# A nanobody against a Bacteroides acyl carrier protein

The surface covered by the binder in this study was a largely helical face of an acyl carrier protein from Bacteroides, together with an adjoining lysine-bearing loop. All structures and all shifts in binding described here came from calculation, with no experimental measurement.

Target sequence: MKEEKLLKLFGEIFTEVPTNEIVLDAEFKEWEQYSSLTMMILIDKISTEFDVKLKILPLVKAETIGDILELIKG

Starting nanobody: QVQLVETGGGLVQAGGSLRLSCVASGGIDSIIAMGWFRQAPGKERDFVAGIVVIVGYTYYQDSVKGRFTISRDNAKNTVYLQMNSLKPEDTAVYYCKALALSLDEEGLIINVWGRGTLVTVSS

Modelled complex:
């Protein structure tokens, strides 16, 4: 499922975030590990693993993991 | 079409150095990030080094820290990987990857892979 795959991906990138905090409502841009580096890794992995077209402005506006999931569902 | 072309691979003795180059061309509005991956025989493709273009942040896999340096030129479409103190375990096909904004569709993020360049490190 796309949701489960996306949550797993966030856990792989944000390794210092407890697993129970990696949920759709998580405001991942507030996490200590959030940076331009982790965002570039995230964009790369999402584009590749979900085979989706992503646009930069919706990604900049996204606040939660759930917001990212909606971009993937398209 | 967006293309990445790697150059600079070859055969080198252990302890030696190589400099890989990657040039991006085609329908690119701007490059967001570029990086290097490598695939050794019988292994999966692994991340090596990357650079976030606008801010200049560089990041490296632990096994290459201190030996490899990623950089780019002022033209913004070329990235280099300076590989020093090479070891036989660095033998692999090295692939360039770019994360860029497309000229064809405003705001579209594209991922592009190069064809790869072989690096062989002999003992």
């Amino acid at each position: 499922m796309k949701e489960e795959k996306l949550l797993k991906l966030f856990g792989e990138i944000f390794t210092e975030v407890p697993t129970n905090e990696i949920v759709l409502d998580a405001e991942f841009k507030e996490w200590e590990q959030y940076s331009s580096l982790t965002m570039m890794i995230l964009i790369d992995k999402i584009s590749t693993e979900f085979d989706v077209k992503l646009k930069i402005l919706p990604l900049v506006k996204a606040e939660t993991i759930g917001d990212i999931l909606e971009l993937i569902k398209g | 079409q967006v293309q990445l072309v790697e150059t600079g691979g070859g055969l080198v003795q252990a302890g030696g150095s190589l400099r890989l180059s990657c040039v991006a061309s085609g329908g690119i509005d701007s490059i967001i990030a570029m990086g290097w991956f490598r695939q050794a025989p019988g292994k999966e493709r692994d991340f090596v080094a990357g650079i976030v273009v606008i801010v200049g942040y560089t990041y490296y896999q632990d096994s290459v820290k201190g030996r490899f340096t990623i950089s780019r030129d002022n033209a913004k479409n070329t990235v280099y990987l300076q590989m020093n103190s090479l070891k036989p375990e660095d033998t692999a096909v090295y692939y360039c990857k770019a994360l860029a904004l497309s000229l064809d569709e405003e705001g579209l993020i594209i991922n592009v892979w190069g064809r790869g360049t072989l690096v062989t490190v002999s003992s």

Residues were numbered sequentially along each chain, not by an antibody scheme. Initially, the binder's CDR1 and CDR2 met target Met40 and Leu37, while CDR3 reached from target Ile43 and Asp44 to the loop, forming backbone hydrogen bonds with target Leu54 and Ile56. Each candidate was made by mutating the best nanobody so far, called the template, and was compared with it.

## CDR3 and the neighboring CDR2

The first candidate combined Leu99Tyr and Leu108Val, both in CDR3, and its predicted binding was weaker. The leucines had rested on target Ile43 and Lys53, respectively. The candidate could not be placed reliably on the target, so the loss could not be traced to either mutation.

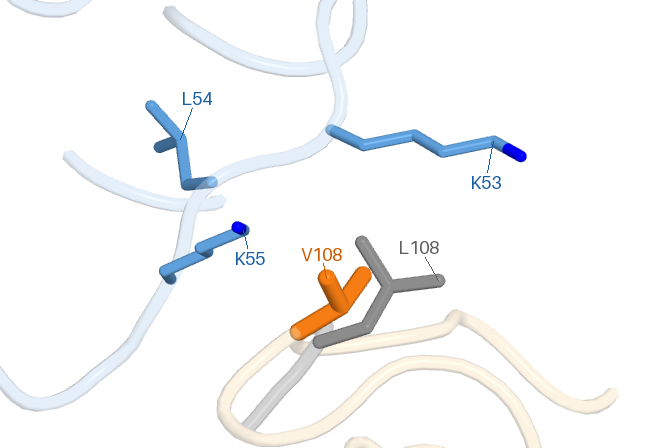
Leu108Val near target Lys53, Leu54 and Lys55, with the old side chain gray, the new one orange and target residues blue. The close-ups each come from a single predicted structure, whose polar contacts are dashed; the text counts only contacts that most of the models share.

With Gly107His and Ile109Phe in CDR3, computed binding went up sharply, and this candidate became the template. Both positions kept their backbone hydrogen bonds, and His107 added packing on target Ile56. Phe109 retained target Ile43, Leu54 and Ile56 but exchanged Lys55 for Leu59, suggesting that the larger ring filled this hydrophobic patch better. Contacts also shifted elsewhere: binder Phe37 met target Thr48, and binder Tyr57 met target Ile41.

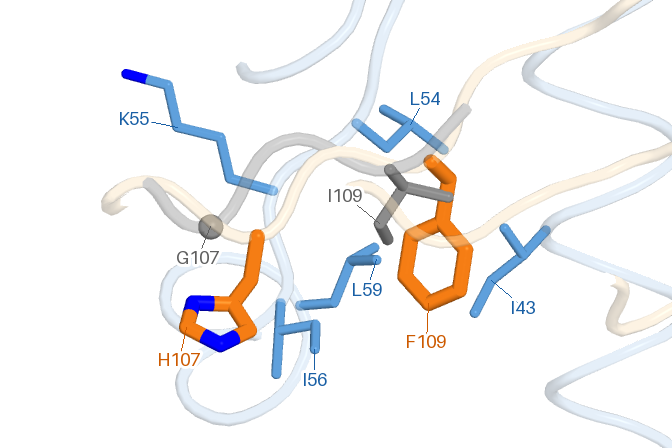
Ile109Phe and Gly107His with target Ile43, Leu54, Lys55, Ile56 and Leu59.

Tyr59Gln, in CDR2, was strongly disfavored by the calculation. In the template, the tyrosine lay against target Ile41 and Lys45 and hydrogen-bonded to Asp44. Glutamine can also form hydrogen bonds but lacks a broad, flat ring, which may explain why no dependable binding mode emerged.

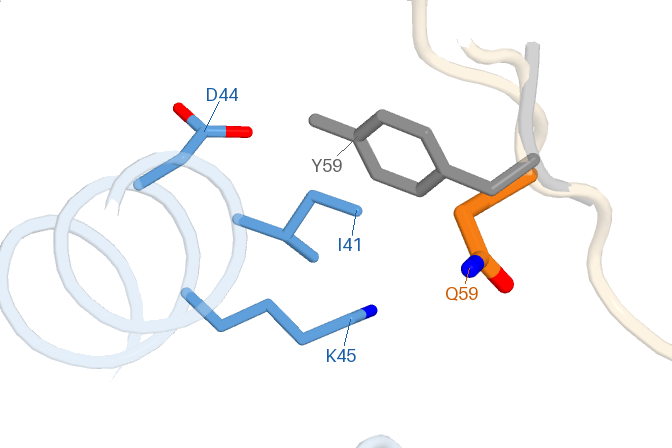
Tyr59Gln, laid onto the template's pose, with target Ile41, Asp44 and Lys45.

Leu101Ile and His107Gly together ranked far lower. Both original CDR3 side chains had leaned on target Ile56. Changing the branching of one and removing the other may have uncovered that residue, although the candidate's placement was too uncertain to show this.

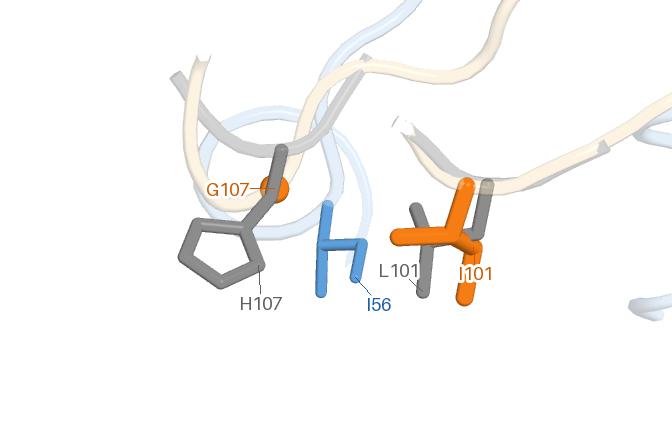
His107Gly and Leu101Ile beside target Ile56.

Predicted binding was much weaker after Glu106Gln. This CDR3 glutamate had only grazed target Lys55, yet neutralizing it left no trustworthy model of the complex. So slight a contact did not explain the size of the effect.

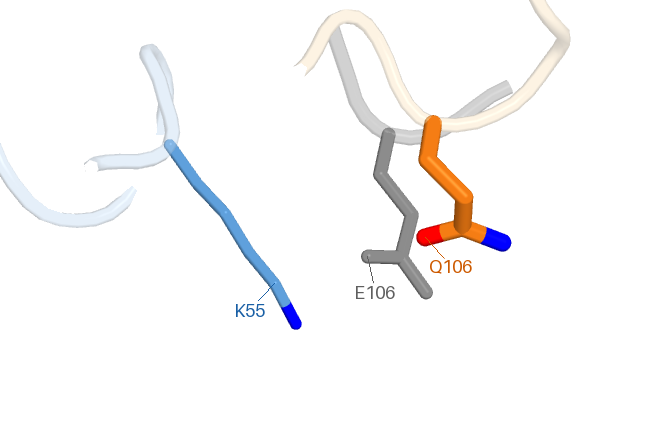
Glu106Gln, laid onto the template's pose, near target Lys55.

## Around target Asp44

The calculation favored Ala33Asn in CDR1, which was carried into the template. Alanine had scarcely reached target Asp44, whereas asparagine packed against it. A slightly longer, polar side chain plausibly made a better neighbor for the carboxylate.

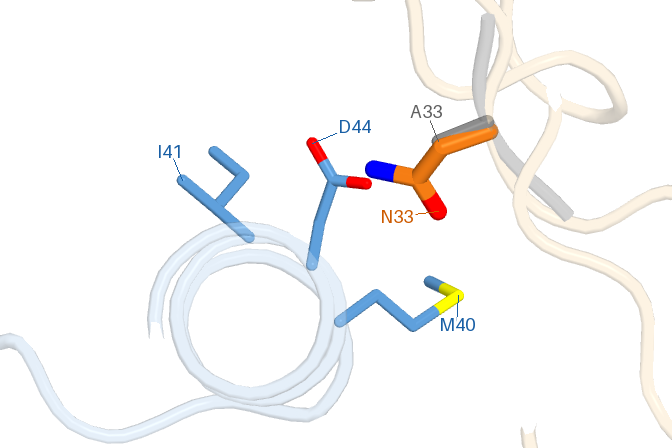
Ala33Asn with target Met40, Ile41 and Asp44.

Computed binding went down with the CDR3 pair Lys97Tyr and Leu108Ala. Lys97 had formed a salt bridge with target Asp44 and a hydrogen bond with Thr48. Tyrosine touched both and hydrogen-bonded to Asp44, but could not balance its charge. Since Ala108 still met target Lys53 and Lys55, the salt bridge seemed the likelier loss, though binder Asn111 also gave up a hydrogen bond to target Ser47.

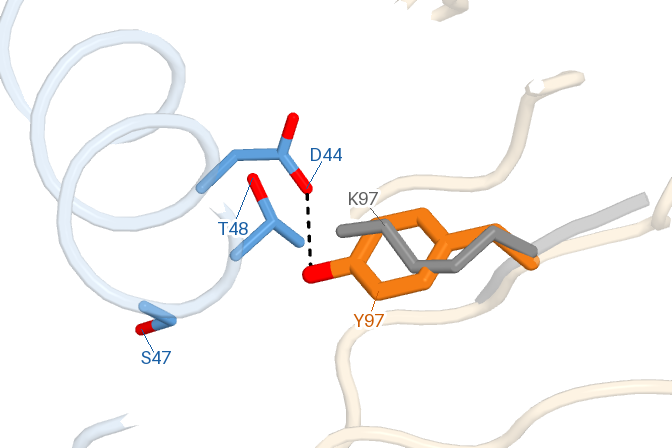
Lys97Tyr with target Asp44, Ser47 and Thr48.

A candidate carrying Val52Glu and Tyr59Arg in CDR2 ranked much lower. Val52 had sat among target Leu37, Met40 and Ile41, and Tyr59 had bridged Ile41 and Asp44. No convincing complex was obtained. Placing charges against this hydrophobic surface was probably costly, even though arginine could in principle pair with target Asp44.

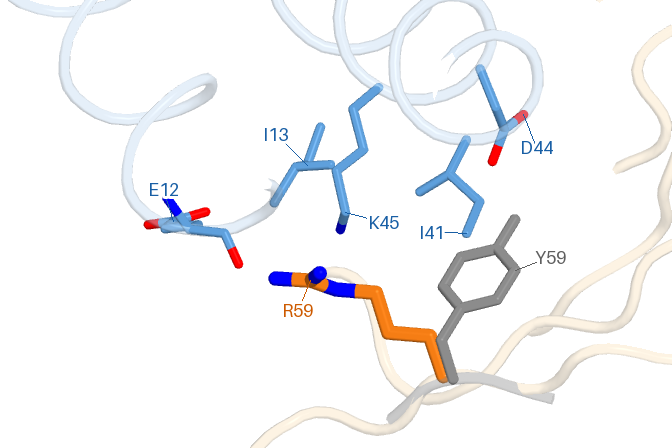
Tyr59Arg, laid onto the template's pose, with target Glu12, Ile13, Ile41, Asp44 and Lys45.

## The edges of the site

Glu106Gln, repeated on the template containing Asn33, left predicted binding essentially unchanged. Here the glutamate had a salt bridge with target Lys55, which glutamine reduced to a glancing contact. The contacts did not account for the contrast with the earlier result, and the value of this charge remained uncertain.

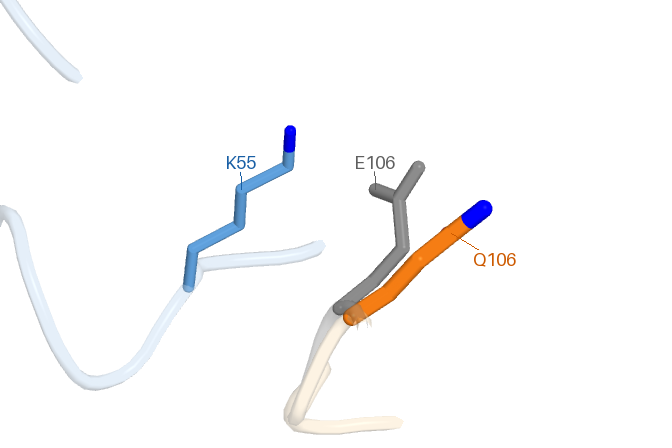
Glu106Gln beside target Lys55.

Val55Phe in CDR2 and Leu108Thr in CDR3 gave stronger predicted binding, and both entered the template. Valine had only brushed target Leu37, while phenylalanine spread across Ser36, Leu37 and Met40; binder Ile54 also gained contact with target Met40. Thr108 kept the leucine's partners, target Lys53 and Lys55. Wider coverage of the helix offered a reasonable explanation, but neither mutation was tested alone.

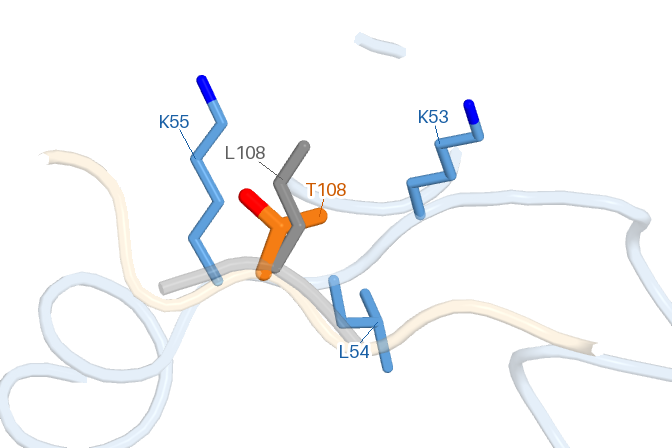
Leu108Thr with target Lys53, Leu54 and Lys55.

Ile32Val in CDR1 ranked level with the template and was not kept. The shorter side chain still reached target Met40. Binder Ile54 and Phe55 lost contact with that methionine, apparently at little cost.

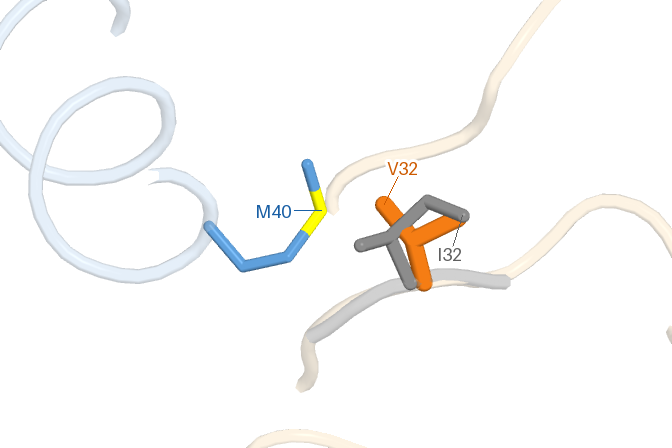
Ile32Val beside target Met40.

## The helix face and the CDR3 contacts

When Tyr59Asp was paired with Leu99Met, computed binding fell steeply. Methionine preserved the leucine's packing on target Ile43 and Asp44. Binder Asp59, however, made no lasting contact, and binder Val52 slipped off target Ile41. Replacing the ring with a short acid near target Asp44 was the more likely cause, through lost packing and perhaps repulsion.

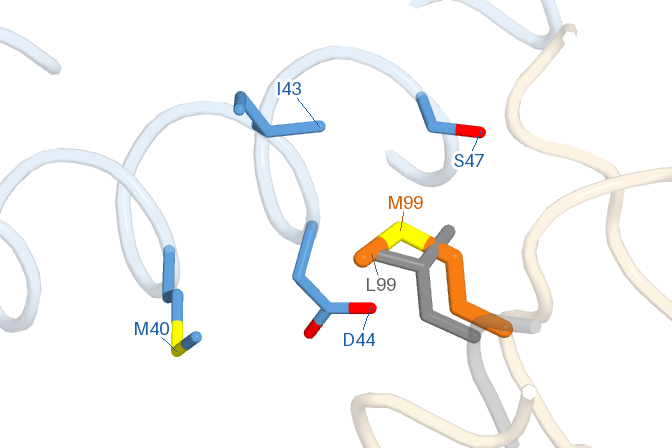
Leu99Met with target Met40, Ile43, Asp44 and Ser47.

The combination of Tyr57Leu and Lys97Tyr was heavily disfavored by the calculation. In CDR2, Leu57 kept target Leu37 but no longer reached Ile41, while Tyr97 again replaced the salt bridge to target Asp44 with a neutral hydrogen bond. The drop was larger than for the earlier Lys97Tyr candidate, which suggested that the ring at binder position 57 also contributed.

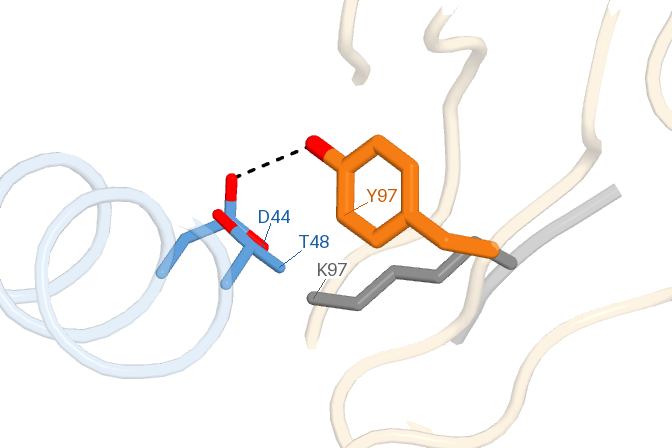
Lys97Tyr with target Asp44 and Thr48.

His107Gly with Thr108Ile made no appreciable difference to computed binding, and the template was retained. Glycine lost side-chain packing on target Ile56 but kept the backbone hydrogen bond. Ile108 still met target Lys53 and Lys55, and binder Asn111 regained a hydrogen bond to target Ser47. The histidine thus appeared dispensable here, casting some suspicion on Leu101Ile in the earlier pair.

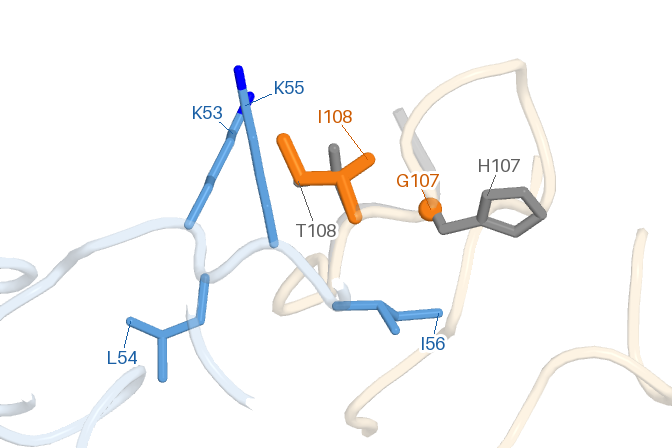
Thr108Ile and His107Gly with target Lys53, Leu54, Lys55 and Ile56.

For Tyr57Phe and Tyr59Phe, predicted binding held steady, and neither was adopted. Both rings stayed on target Ile41, with Phe57 also on Leu37. Binder position 59 lost its hydrogen bond to target Asp44, but binder Asn33 formed new ones to target Asp44 and the Met40 backbone. The rings seemed to matter more than their hydroxyls.

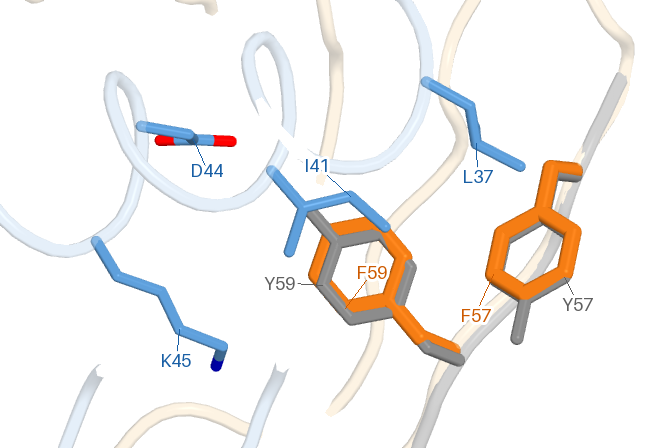
Tyr59Phe and Tyr57Phe with target Leu37, Ile41, Asp44 and Lys45.

Tyr59Gly together with Leu99Trp ranked far below the template. Glycine removed the ring that had covered target Ile41, and tryptophan added bulk where leucine had fitted against target Ile43 and Asp44. Either might have been disruptive, and without a reliable structure they could not be separated.

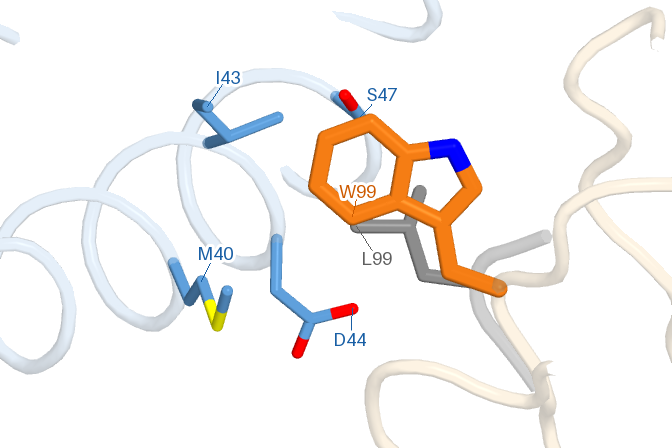
Leu99Trp, laid onto the template's pose, with target Met40, Ile43, Asp44 and Ser47.

Phe109Ile, which restored the starting residue, greatly weakened predicted binding. Isoleucine kept the backbone hydrogen bond to target Leu54 and the packing on Ile43, Leu54 and Ile56, but touched Lys55 instead of Leu59. This single mutation isolated the value of the phenylalanine and suggested that it had supplied much of the gain first seen alongside Gly107His.

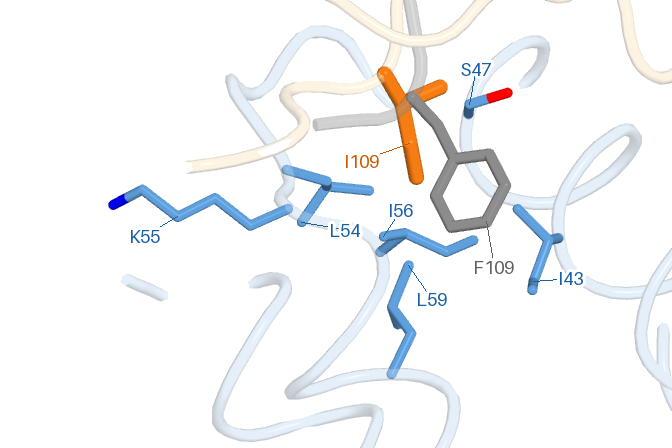
Phe109Ile with target Ile43, Ser47, Leu54, Lys55, Ile56 and Leu59.

Tyr59Phe alone was neither favored nor disfavored by the calculation, so tyrosine stayed. The ring packed on target Ile41 and Lys45, and binder Asn33 again hydrogen-bonded to target Asp44 and the Met40 backbone, possibly compensating for the missing hydroxyl.

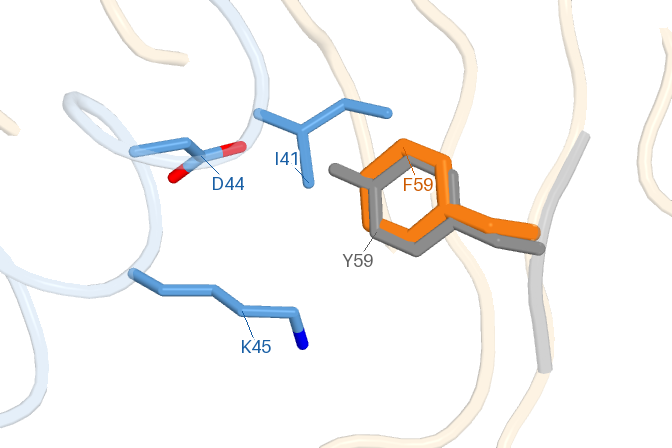
Tyr59Phe with target Ile41, Asp44 and Lys45.

## The resulting interface

The best design carried Ala33Asn, Val55Phe, Gly107His, Leu108Thr and Ile109Phe. Its interface was modelled with confidence, and its predicted binding was far stronger than that of the starting nanobody.

Final nanobody: QVQLVETGGGLVQAGGSLRLSCVASGGIDSIINMGWFRQAPGKERDFVAGIVVIFGYTYYQDSVKGRFTISRDNAKNTVYLQMNSLKPEDTAVYYCKALALSLDEEHTFINVWGRGTLVTVSS

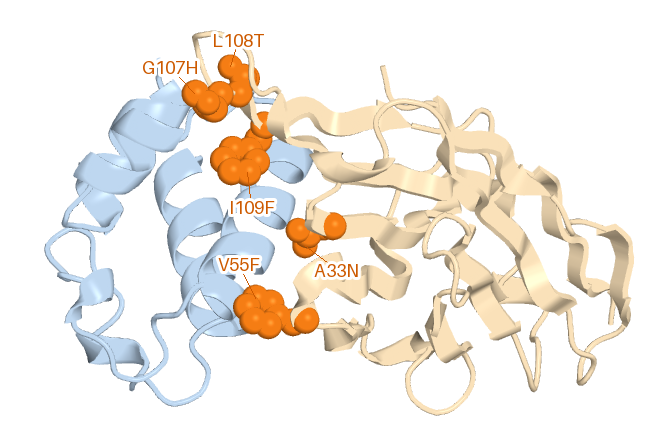
The whole final complex, with the target pale blue, the binder pale orange and side chains that differ from the start as orange spheres.

The predictions favored aromatic cover of two hydrophobic regions of the target. The patch formed by Ile43, Leu54, Ile56 and Leu59 was best served by phenylalanine at binder position 109, held in a CDR3 segment that hydrogen-bonded to the target backbone. The helix face around Leu37, Met40 and Ile41 called for tyrosine or phenylalanine at binder position 59 and probably 57, with Val52 and Phe55 alongside. Target Asp44 suited polar partners, namely binder Asn33 and, on the evidence of paired mutations, a positive Lys97.

Binder positions 32, 107 and 108 tolerated some variation, while the evidence on Glu106 was mixed. The calculations argued against losing the rings at binder positions 59 and 109 and, less directly, against placing charge on the hydrophobic helix face, neutralizing binder position 97, or replacing the leucines at 99 and 101 with bulky or differently branched side chains.